The target was a bacterial acylphosphatase.

Target sequence (residues cited without a prefix): MITRFRLHIQGKVQGVFYRKSAQIHALSLNLKGWVRNLPDGSVEAEIEGDPEACQAMIQWCRQGPPMAQIRDVAVEEIPVCGDTQFIVRK

Starting antibody Fv (heavy chain H: and light chain L:, each numbered sequentially): VH: EVQLQQSGPELVKPGASVKISCKASGYTFTEFKINWMKQSPEKSLEWIGEINTGSGSTTDNQKFKAKATLTVDKSSSTAYMQLKSLTSEDSAVYYCARHPGFYWGQGTSVTVSS VL: DIVLTQSPASLAVSLGQRATISCRASESVSIEDVNLLQWYQQKPGQPPKVLIYAGSYLRSGVPARFSGSGSGTDFSLNIHPVEEDDIAMYFCQQIIKKPTTFGGGTKLEIK

Computed backbone of the complex, before any changes:
């Protein structure tokens, strides 16, 4: 069984390599989906894969890369959509 | 529940071959790669290779390329590793694991004795 | 191939004290501040069990007395306080490059 989550990451999270680090970490967990910057300075992601790997990724997102300052990570389970990659979106 | 059930212990003579099975359950077999590891009696772990269970393509550790052949049977959700031309140096416990390593089979002991 | 050197090879620690296990890589196992290194526990007759992924993140269900730290080429696994259930072999593994490789292991005993 695989699961999918939408994440909304708030704080000092742009310009700190958050998206690239998230992509590397998600790939190491065999997760699919995407990550992007939003105009309001937050980061949005969708992650899909093994439930335990998804929880591991969510845990990472709450810490982020060293220069990030995470205020909040909102998590919502959403329907699986069958992504085959994990990409950085524009 | 994700489970990887391996075939039982093998006691074989030098020069023989064995085929170890790894039956997956609790998930969609073709969605995850299967990795194989060797653990020598002195407890060192070595990666043998991995197989893409959907395509059947493999990435092999060059050290084991002539020794081990990885295959899958999608219809039975089973990965296989065949070890050829066995010597005493091949005596070990062999594991399958689902990438990225959160789920391991119970191990298969192979003993090569003359 | 990336060589992982663990030290010590064996370690005897009193109950309640701290155990520290080192893993040194022959080249960096970090990309963009992501540490592609895992720690395993293995008890006799059992497969290895992941304790820590990405250098410092505990797998769900692993007690908080386990922790990982480090980056680049130098990593540590800490167990504090050590309990009887912690008697096991411990391995590091890099997953940055194939062939993925393991450290030689550290045996933890209670003194």
């Amino acid at each position: 069984m695989i699961t999918r989550f939408r994440l909304h990451i708030q704080g000092k999270v742009q310009g700190v390599f958050y998206r690239k680090s998230a992509q590397i970490h998600a790939l190491s967990l065999n997760l699919k989906g995407w990550v992007r910057n939003l105009p309001d300075g937050s980061v949005e992601a969708e992650i899909e894969g093994d439930p335990e790997a998804c929880q591991a990724m969510i845990q990472w997102c709450r810490q982020g890369p060293p220069m990030a300052q995470i205020r909040d990570v909102a998590v919502e389970e959403i329907p699986v959509c069958g992504d085959t990659q994990f990409i950085v979106r524009k | 529940e994700v489970q990887l059930q391996q075939s039982g212990p093998e006691l074989v003579k030098p020069g023989a071959s064995v085929k170890i099975s790894c039956k997956a359950s609790g998930y969609t077999f073709t969605e995850f790669k299967i990795n194989w590891m060797k653990q020598s009696p002195e407890k060192s772990l070595e990666w043998i290779g991995e197989i893409n269970t959907g395509s059947g393509s493999t990435t092999d550790n060059q050290k084991f390329k002539a020794k081990a052949t990885l295959t899958v049977d999608k219809s039975s959700s089973t990965a296989y590793m065949q070890l050829k031309s066995l010597t005493s140096e091949d005596s070990a416990v062999y594991y399958c694991a689902r990438h990225p390593g959160f789920y391991w089979g119970q191990g298969t002991s192979v003993t090569v004795s003359s | 191939d990336i060589v992982l050197t663990q030290s010590p090879a064996s370690l005897a620690v009193s109950l309640g004290q701290r155990a520290t296990i080192s893993c040194r890589a022959s080249e960096s196992v970090s990309i963009e501040d992501v540490n592609l290194l895992q720690w395993y526990q293995q008890k006799p007759g059992q497969p290895p069990k992941v304790l820590i992924y990405a250098g410092s993140y505990l797998r769900s269900g692993v007690p908080a007395r386990f922790s990982g730290s480090g980056s680049g080429t130098d990593f540590s696994l800490n167990i504090h306080p050590v309990e009887e259930d912690d008697i096991a072999m411990y391995f590091c593994q890099q997953i940055i490059k194939k062939p993925t490789t393991f450290g030689g292991g550290t045996k933890l005993e209670i003194k």

All structures, and all verdicts on whether a substitution helped, harmed or maintained binding, were computed rather than measured.

## Mutant 1: L:Ile31Leu/L:Ile95Ser

L:Ile31Leu/L:Ile95Ser improved predicted binding over the starting design. In CDR-L1, leucine lay against target Ile24, as isoleucine had. In CDR-L3, serine gave up a marginal contact with Ser28, while elsewhere H:Phe102 gained packing against Ala53. These small shifts did not reveal which substitution mattered. The mutant became the template, the design on which further substitutions were made.

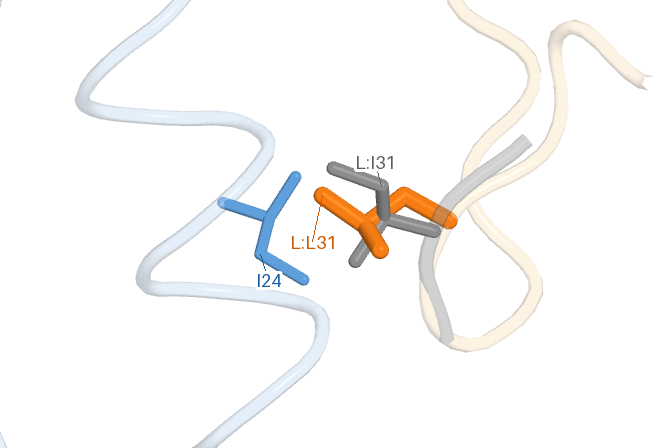
L:Ile31Leu beside target Ile24, with the old side chain in gray, the new one in orange and the target in blue. In every panel, a dashed line is a polar contact in that particular model; some don't hold up in repeat predictions, and the text doesn't count them.

## Mutant 2: L:Val34Thr/L:Leu58Gly

With L:Val34Thr/L:Leu58Gly, predicted binding was reduced. L:Val34 in CDR-L1 had rested on Ser21, Ile24 and His25 of a target helix, whereas threonine, similar in shape but polar, retained only Ile24. Position L:58 grazed Gln59 before and after. New contacts of L:Tyr53 with Leu29 and L:Tyr57 with His25 evidently did not compensate. Poorer packing on the helix was a plausible cause, although glycine may also have loosened CDR-L2. The template was kept.

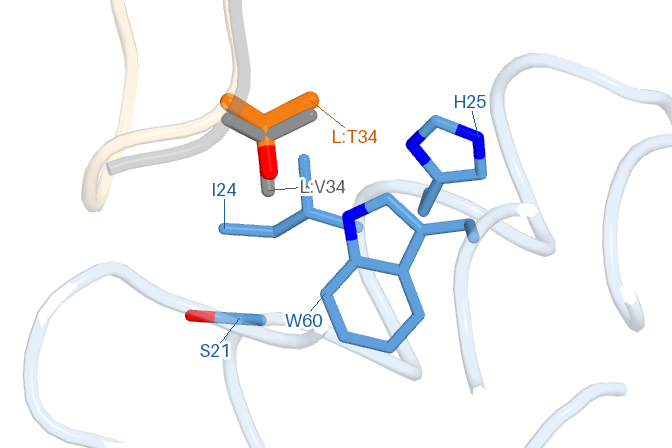
L:Val34Thr with target Ser21, Ile24, His25 and Trp60.

## Mutant 3: L:Glu32Ala/L:Tyr57Phe

Predicted binding improved with L:Glu32Ala/L:Tyr57Phe. Alanine in CDR-L1 lost the glutamate's packing against Lys20 and Ile24 but preserved the backbone hydrogen bond to Ser21. Phenylalanine in CDR-L2 covered Gln59, Trp60 and Gln63, just as tyrosine had. The carboxylate and hydroxyl thus seemed dispensable, and removing them may have lowered the cost of shedding water at the interface. Both substitutions entered the template.

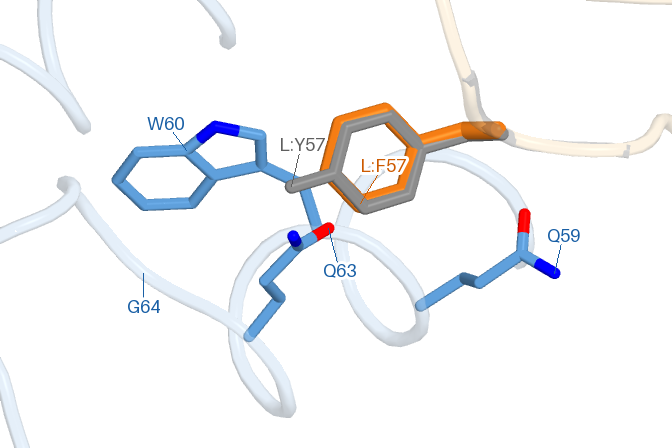
L:Tyr57Phe near target Gln59, Trp60, Gln63 and Gly64.

## Mutant 4: L:Val34Gly/L:Phe57Ala

L:Val34Gly/L:Phe57Ala greatly reduced predicted binding and was discarded. The complex could not be modelled reliably, so only the old contacts offered guidance. Valine had covered Ser21, Ile24 and His25, and phenylalanine had covered Gln59, Trp60 and Gln63. Truncating both probably removed too much nonpolar surface from the light chain's contact with these helices.

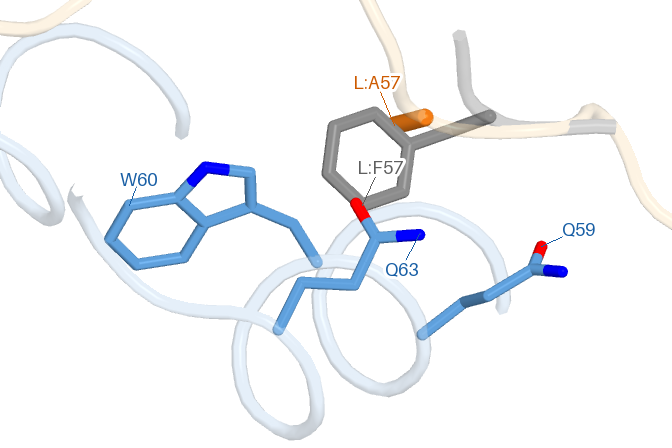
L:Phe57Ala with target Gln59, Trp60 and Gln63.

## Mutant 5: H:Tyr27Glu/L:Tyr53Gln

For H:Tyr27Glu/L:Tyr53Gln, predicted binding was sharply reduced, and no dependable bound arrangement emerged. In the template, H:Tyr27 of CDR-H1 only brushed Met1, and the framework residue L:Tyr53 only brushed Leu29, which hardly explained the loss. In the starting model, however, L:Tyr53 had packed against His25 and Ala56 and hydrogen-bonded to Gln59 and the Ala56 backbone. Either ring may also have supported the antibody's own loops. Both tyrosines were retained.

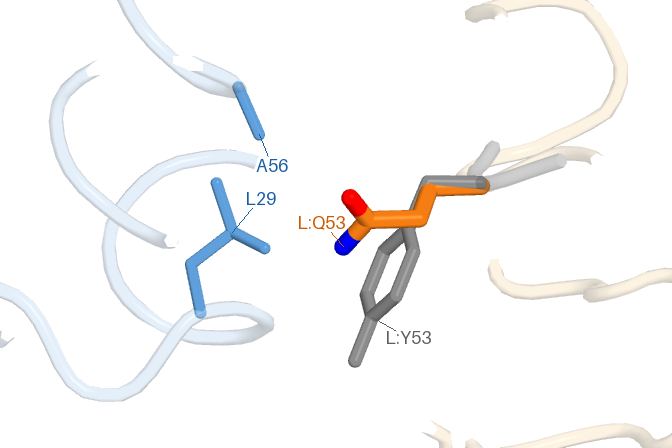
L:Tyr53Gln beside target Leu29 and Ala56.

## Mutant 6: L:Asp33Gly

The single substitution L:Asp33Gly improved predicted binding and was carried forward. Aspartate in CDR-L1 had pressed against Pro66 in a target loop, which glycine scarcely reached. Less contact was therefore compatible with a better prediction. Proline offers a carboxylate neither a countercharge nor a hydrogen-bond donor, so glycine may have relieved a poor pairing or allowed the loop a more comfortable conformation.

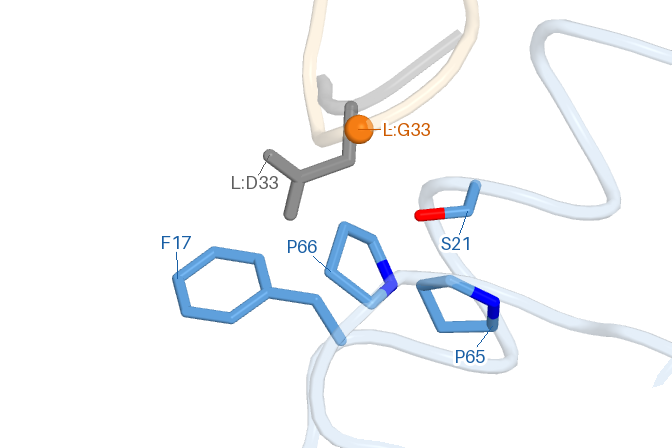
L:Asp33Gly with target Phe17, Ser21, Pro65 and Pro66.

## Mutant 7: H:Glu31Asp/H:Arg98Phe

Predicted binding was greatly reduced by H:Glu31Asp/H:Arg98Phe. The shorter acid in CDR-H1 still lay against Ile2. In CDR-H3, however, phenylalanine abolished the arginine's salt bridge with Asp50 and found no stable partner. The hydrogen bond from H:Tyr103 to Glu52 also disappeared, as did the packing of L:Arg59 against that residue. Losing the positive charge beside this acidic patch was the likelier cause, though it was not tested alone. The template stood.

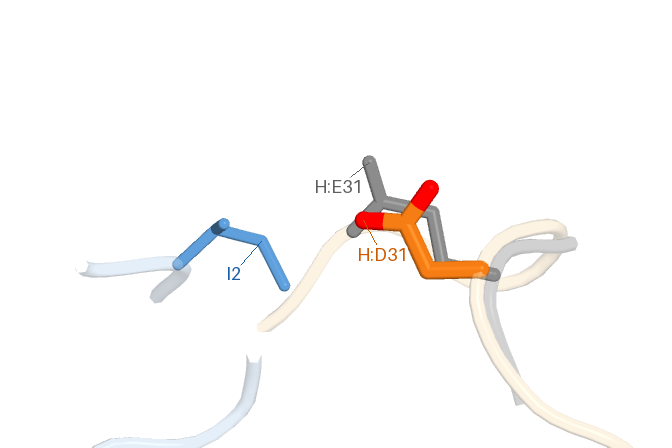
H:Glu31Asp beside target Ile2.

## Mutant 8: H:Phe102Tyr/L:Arg59Lys

H:Phe102Tyr/L:Arg59Lys strongly reduced predicted binding. H:Phe102 in CDR-H3 had nestled against Leu29, Glu52 and Ala53, whereas tyrosine merely skimmed Leu29, Ala53 and Ala56. Lysine in CDR-L2 lost the arginine's packing and salt bridge with Glu52. Elsewhere, H:Phe32 left Ile2, and the hydrogen bonds from H:Tyr103 to Glu52 and L:Tyr53 to Gln59 broke. The region apparently demanded a precise fit that even conservative substitutions could upset, and neither was adopted.

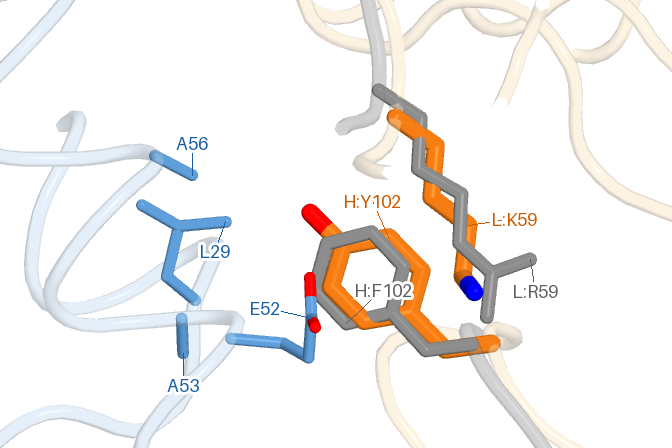
H:Phe102Tyr/L:Arg59Lys with target Leu29, Glu52, Ala53 and Ala56.

## Mutant 9: H:His99Phe/H:Gly101Leu

With H:His99Phe/H:Gly101Leu, both in CDR-H3, predicted binding improved. Histidine had contacted Asn30, and the larger, less polar phenylalanine ring extended to Ser28 as well. Leucine, like glycine, made no lasting target contact, and H:Phe102 lost its packing against Leu29 and Ala53. Broader coverage by H:Phe99 could explain the gain, but so could an effect of leucine on loop shape. This mutant became the template.

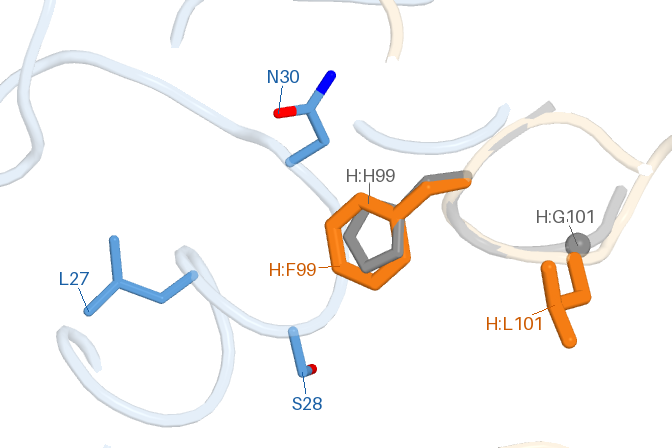
H:His99Phe/H:Gly101Leu near target Leu27, Ser28 and Asn30.

## Mutant 10: H:Phe102Arg/L:Gly33Ile

H:Phe102Arg/L:Gly33Ile reduced predicted binding severely, leaving no trustworthy model of the complex. H:Phe102 had lain against Glu52, but an arginine there was no guarantee of a salt bridge, particularly with L:Arg59 already serving that acid. Isoleucine may also have crowded Pro66, which glycine had only grazed, or strained CDR-L1. The two effects could not be separated, and the mutant was dropped.

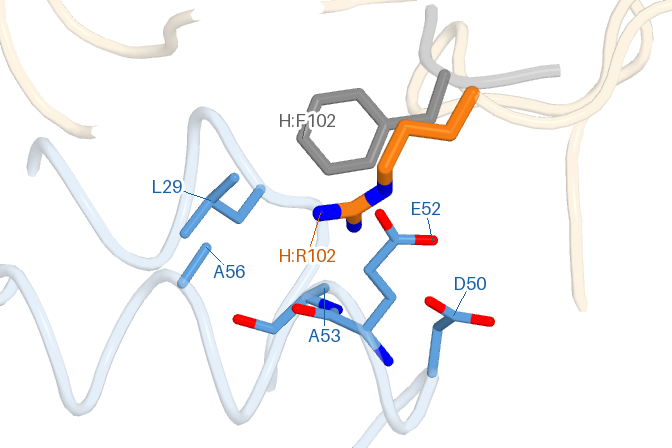
H:Phe102Arg with target Leu29, Asp50, Glu52, Ala53 and Ala56.

## Mutant 11: H:Phe102Val/L:Val34Trp

A large reduction in predicted binding followed H:Phe102Val/L:Val34Trp, and the antibody could not be placed with confidence. Valine may have been too short to replace the ring against Glu52, and tryptophan too bulky for the space beside Ser21, Ile24 and His25. Hydrophobic character alone seemed insufficient at one or both sites. The template was retained.

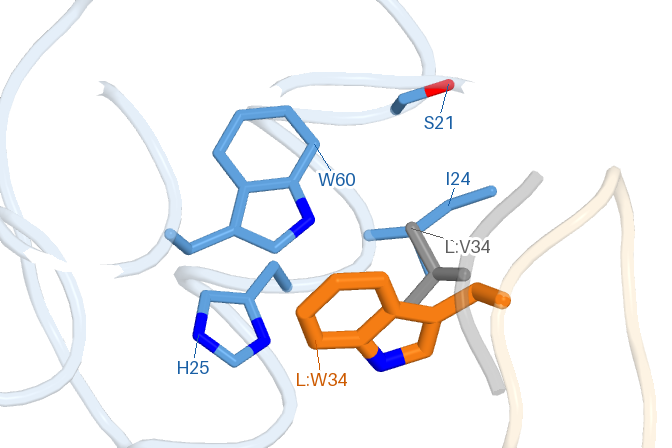
L:Val34Trp near target Ser21, Ile24, His25 and Trp60.

## Mutant 12: L:Phe57Arg

On its own, L:Phe57Arg reduced predicted binding. Arginine still lay against Trp60 and formed a hydrogen bond to Gln63, but it lost the ring's packing against Gln59 and Gln63. L:Tyr53 gained contact with Leu29 while losing its hydrogen bond to the Ala56 backbone, and H:Phe102 parted from Glu52. The new polar interaction apparently did not repay these losses, so phenylalanine stayed.

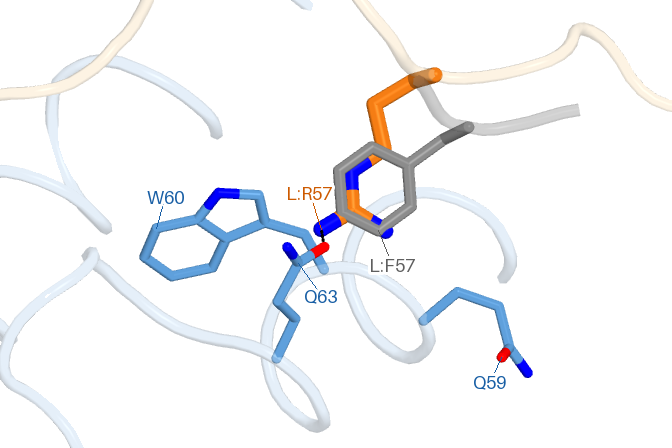
L:Phe57Arg with target Gln59, Trp60 and Gln63.

## Mutant 13: H:Phe99Asp/L:Leu36Gly

Predicted binding was sharply reduced in H:Phe99Asp/L:Leu36Gly. Where phenylalanine had covered Ser28 and Asn30, aspartate made only a glancing contact with Asn30. Glycine in CDR-L1 lost the leucine's light contacts with Ile24 and Ser28. Together the substitutions probably stripped packing from around Ser28, while adding a charge that would be costly to bury. Neither was kept.

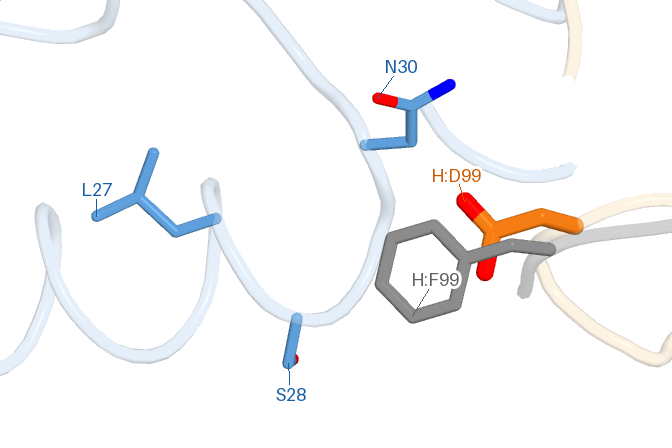
H:Phe99Asp beside target Leu27, Ser28 and Asn30.

## Mutant 14: L:Phe57Met/L:Leu58Ile

L:Phe57Met/L:Leu58Ile left predicted binding essentially unchanged. Methionine maintained packing against Gln59 and Trp60, though not Gln63, and isoleucine skimmed Gln59 as leucine had. This suggested that position L:57 called for a sizeable nonpolar side chain, not necessarily an aromatic one. With no gain, the template remained as it was.

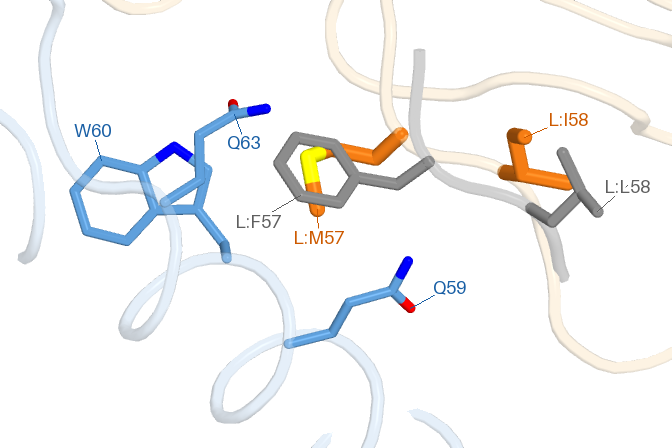
L:Phe57Met/L:Leu58Ile with target Gln59, Trp60 and Gln63.

## Mutant 15: L:Ala32Asn/L:Leu36Tyr

With L:Ala32Asn/L:Leu36Tyr, predicted binding was greatly reduced. Asparagine preserved the backbone hydrogen bond to Ser21 and added packing against Ile24, while tyrosine settled onto Ile24 and Ser28, which leucine had only brushed. These added contacts did not explain the result, although crowding or the burial of unpaired polar groups was possible. The mutant was set aside.

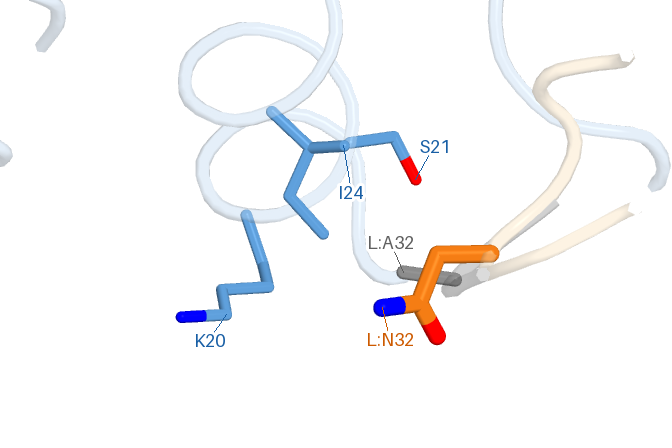
L:Ala32Asn near target Lys20, Ser21 and Ile24.

## The final design

The best design was mutant 9, whose predicted binding was greatly improved over the start and whose interface was modelled with confidence. It carried H:His99Phe/H:Gly101Leu and L:Ile31Leu/L:Glu32Ala/L:Asp33Gly/L:Tyr57Phe/L:Ile95Ser.

Final sequence: VH: EVQLQQSGPELVKPGASVKISCKASGYTFTEFKINWMKQSPEKSLEWIGEINTGSGSTTDNQKFKAKATLTVDKSSSTAYMQLKSLTSEDSAVYYCARFPLFYWGQGTSVTVSS VL: DIVLTQSPASLAVSLGQRATISCRASESVSLAGVNLLQWYQQKPGQPPKVLIYAGSFLRSGVPARFSGSGSGTDFSLNIHPVEEDDIAMYFCQQSIKKPTTFGGGTKLEIK

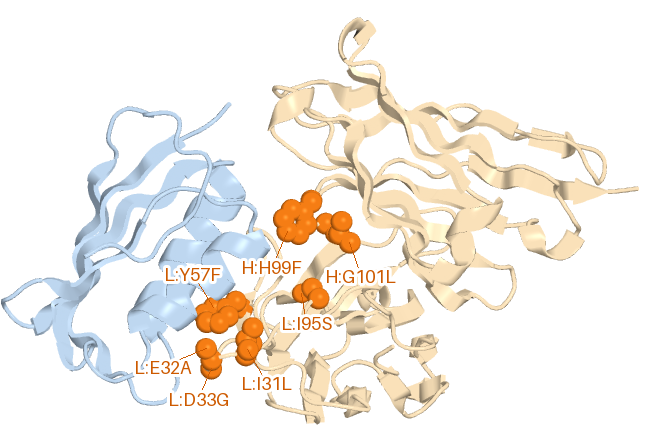
The final complex, with the target in pale blue, the antibody in pale orange and side chains that differ from the start as orange spheres.

On the target's helices, the predictions favored nonpolar side chains of fitting size: L:Leu31 against Ile24, the compact L:Val34 against Ser21, Ile24 and His25, and phenylalanine or methionine at L:57 against Gln59 and Trp60. L:Tyr53 added packing and hydrogen bonds around Ala56 and Gln59. Small residues suited L:32, with its backbone hydrogen bond to Ser21, and L:33, beside Pro66.

At the acidic patch, they favored arginines, with H:Arg98 paired to Asp50 and L:Arg59 to Glu52. Aromatic residues surrounded these salt bridges: H:Phe32 against Ile2 and Asp50, H:Phe102 against Glu52, and H:Tyr103 hydrogen-bonded to Glu52. Nearby, H:Phe99 and H:Pro100 covered Ser28 through Asn30.

The predictions disfavored charge at L:33 and L:57. Less certainly, because the substitutions came in pairs, they disfavored an acid at H:99, a much smaller or larger residue at L:34 or L:36, a polar one at L:34, and the replacement of L:Tyr53, H:Phe102 or either salt-bridging arginine.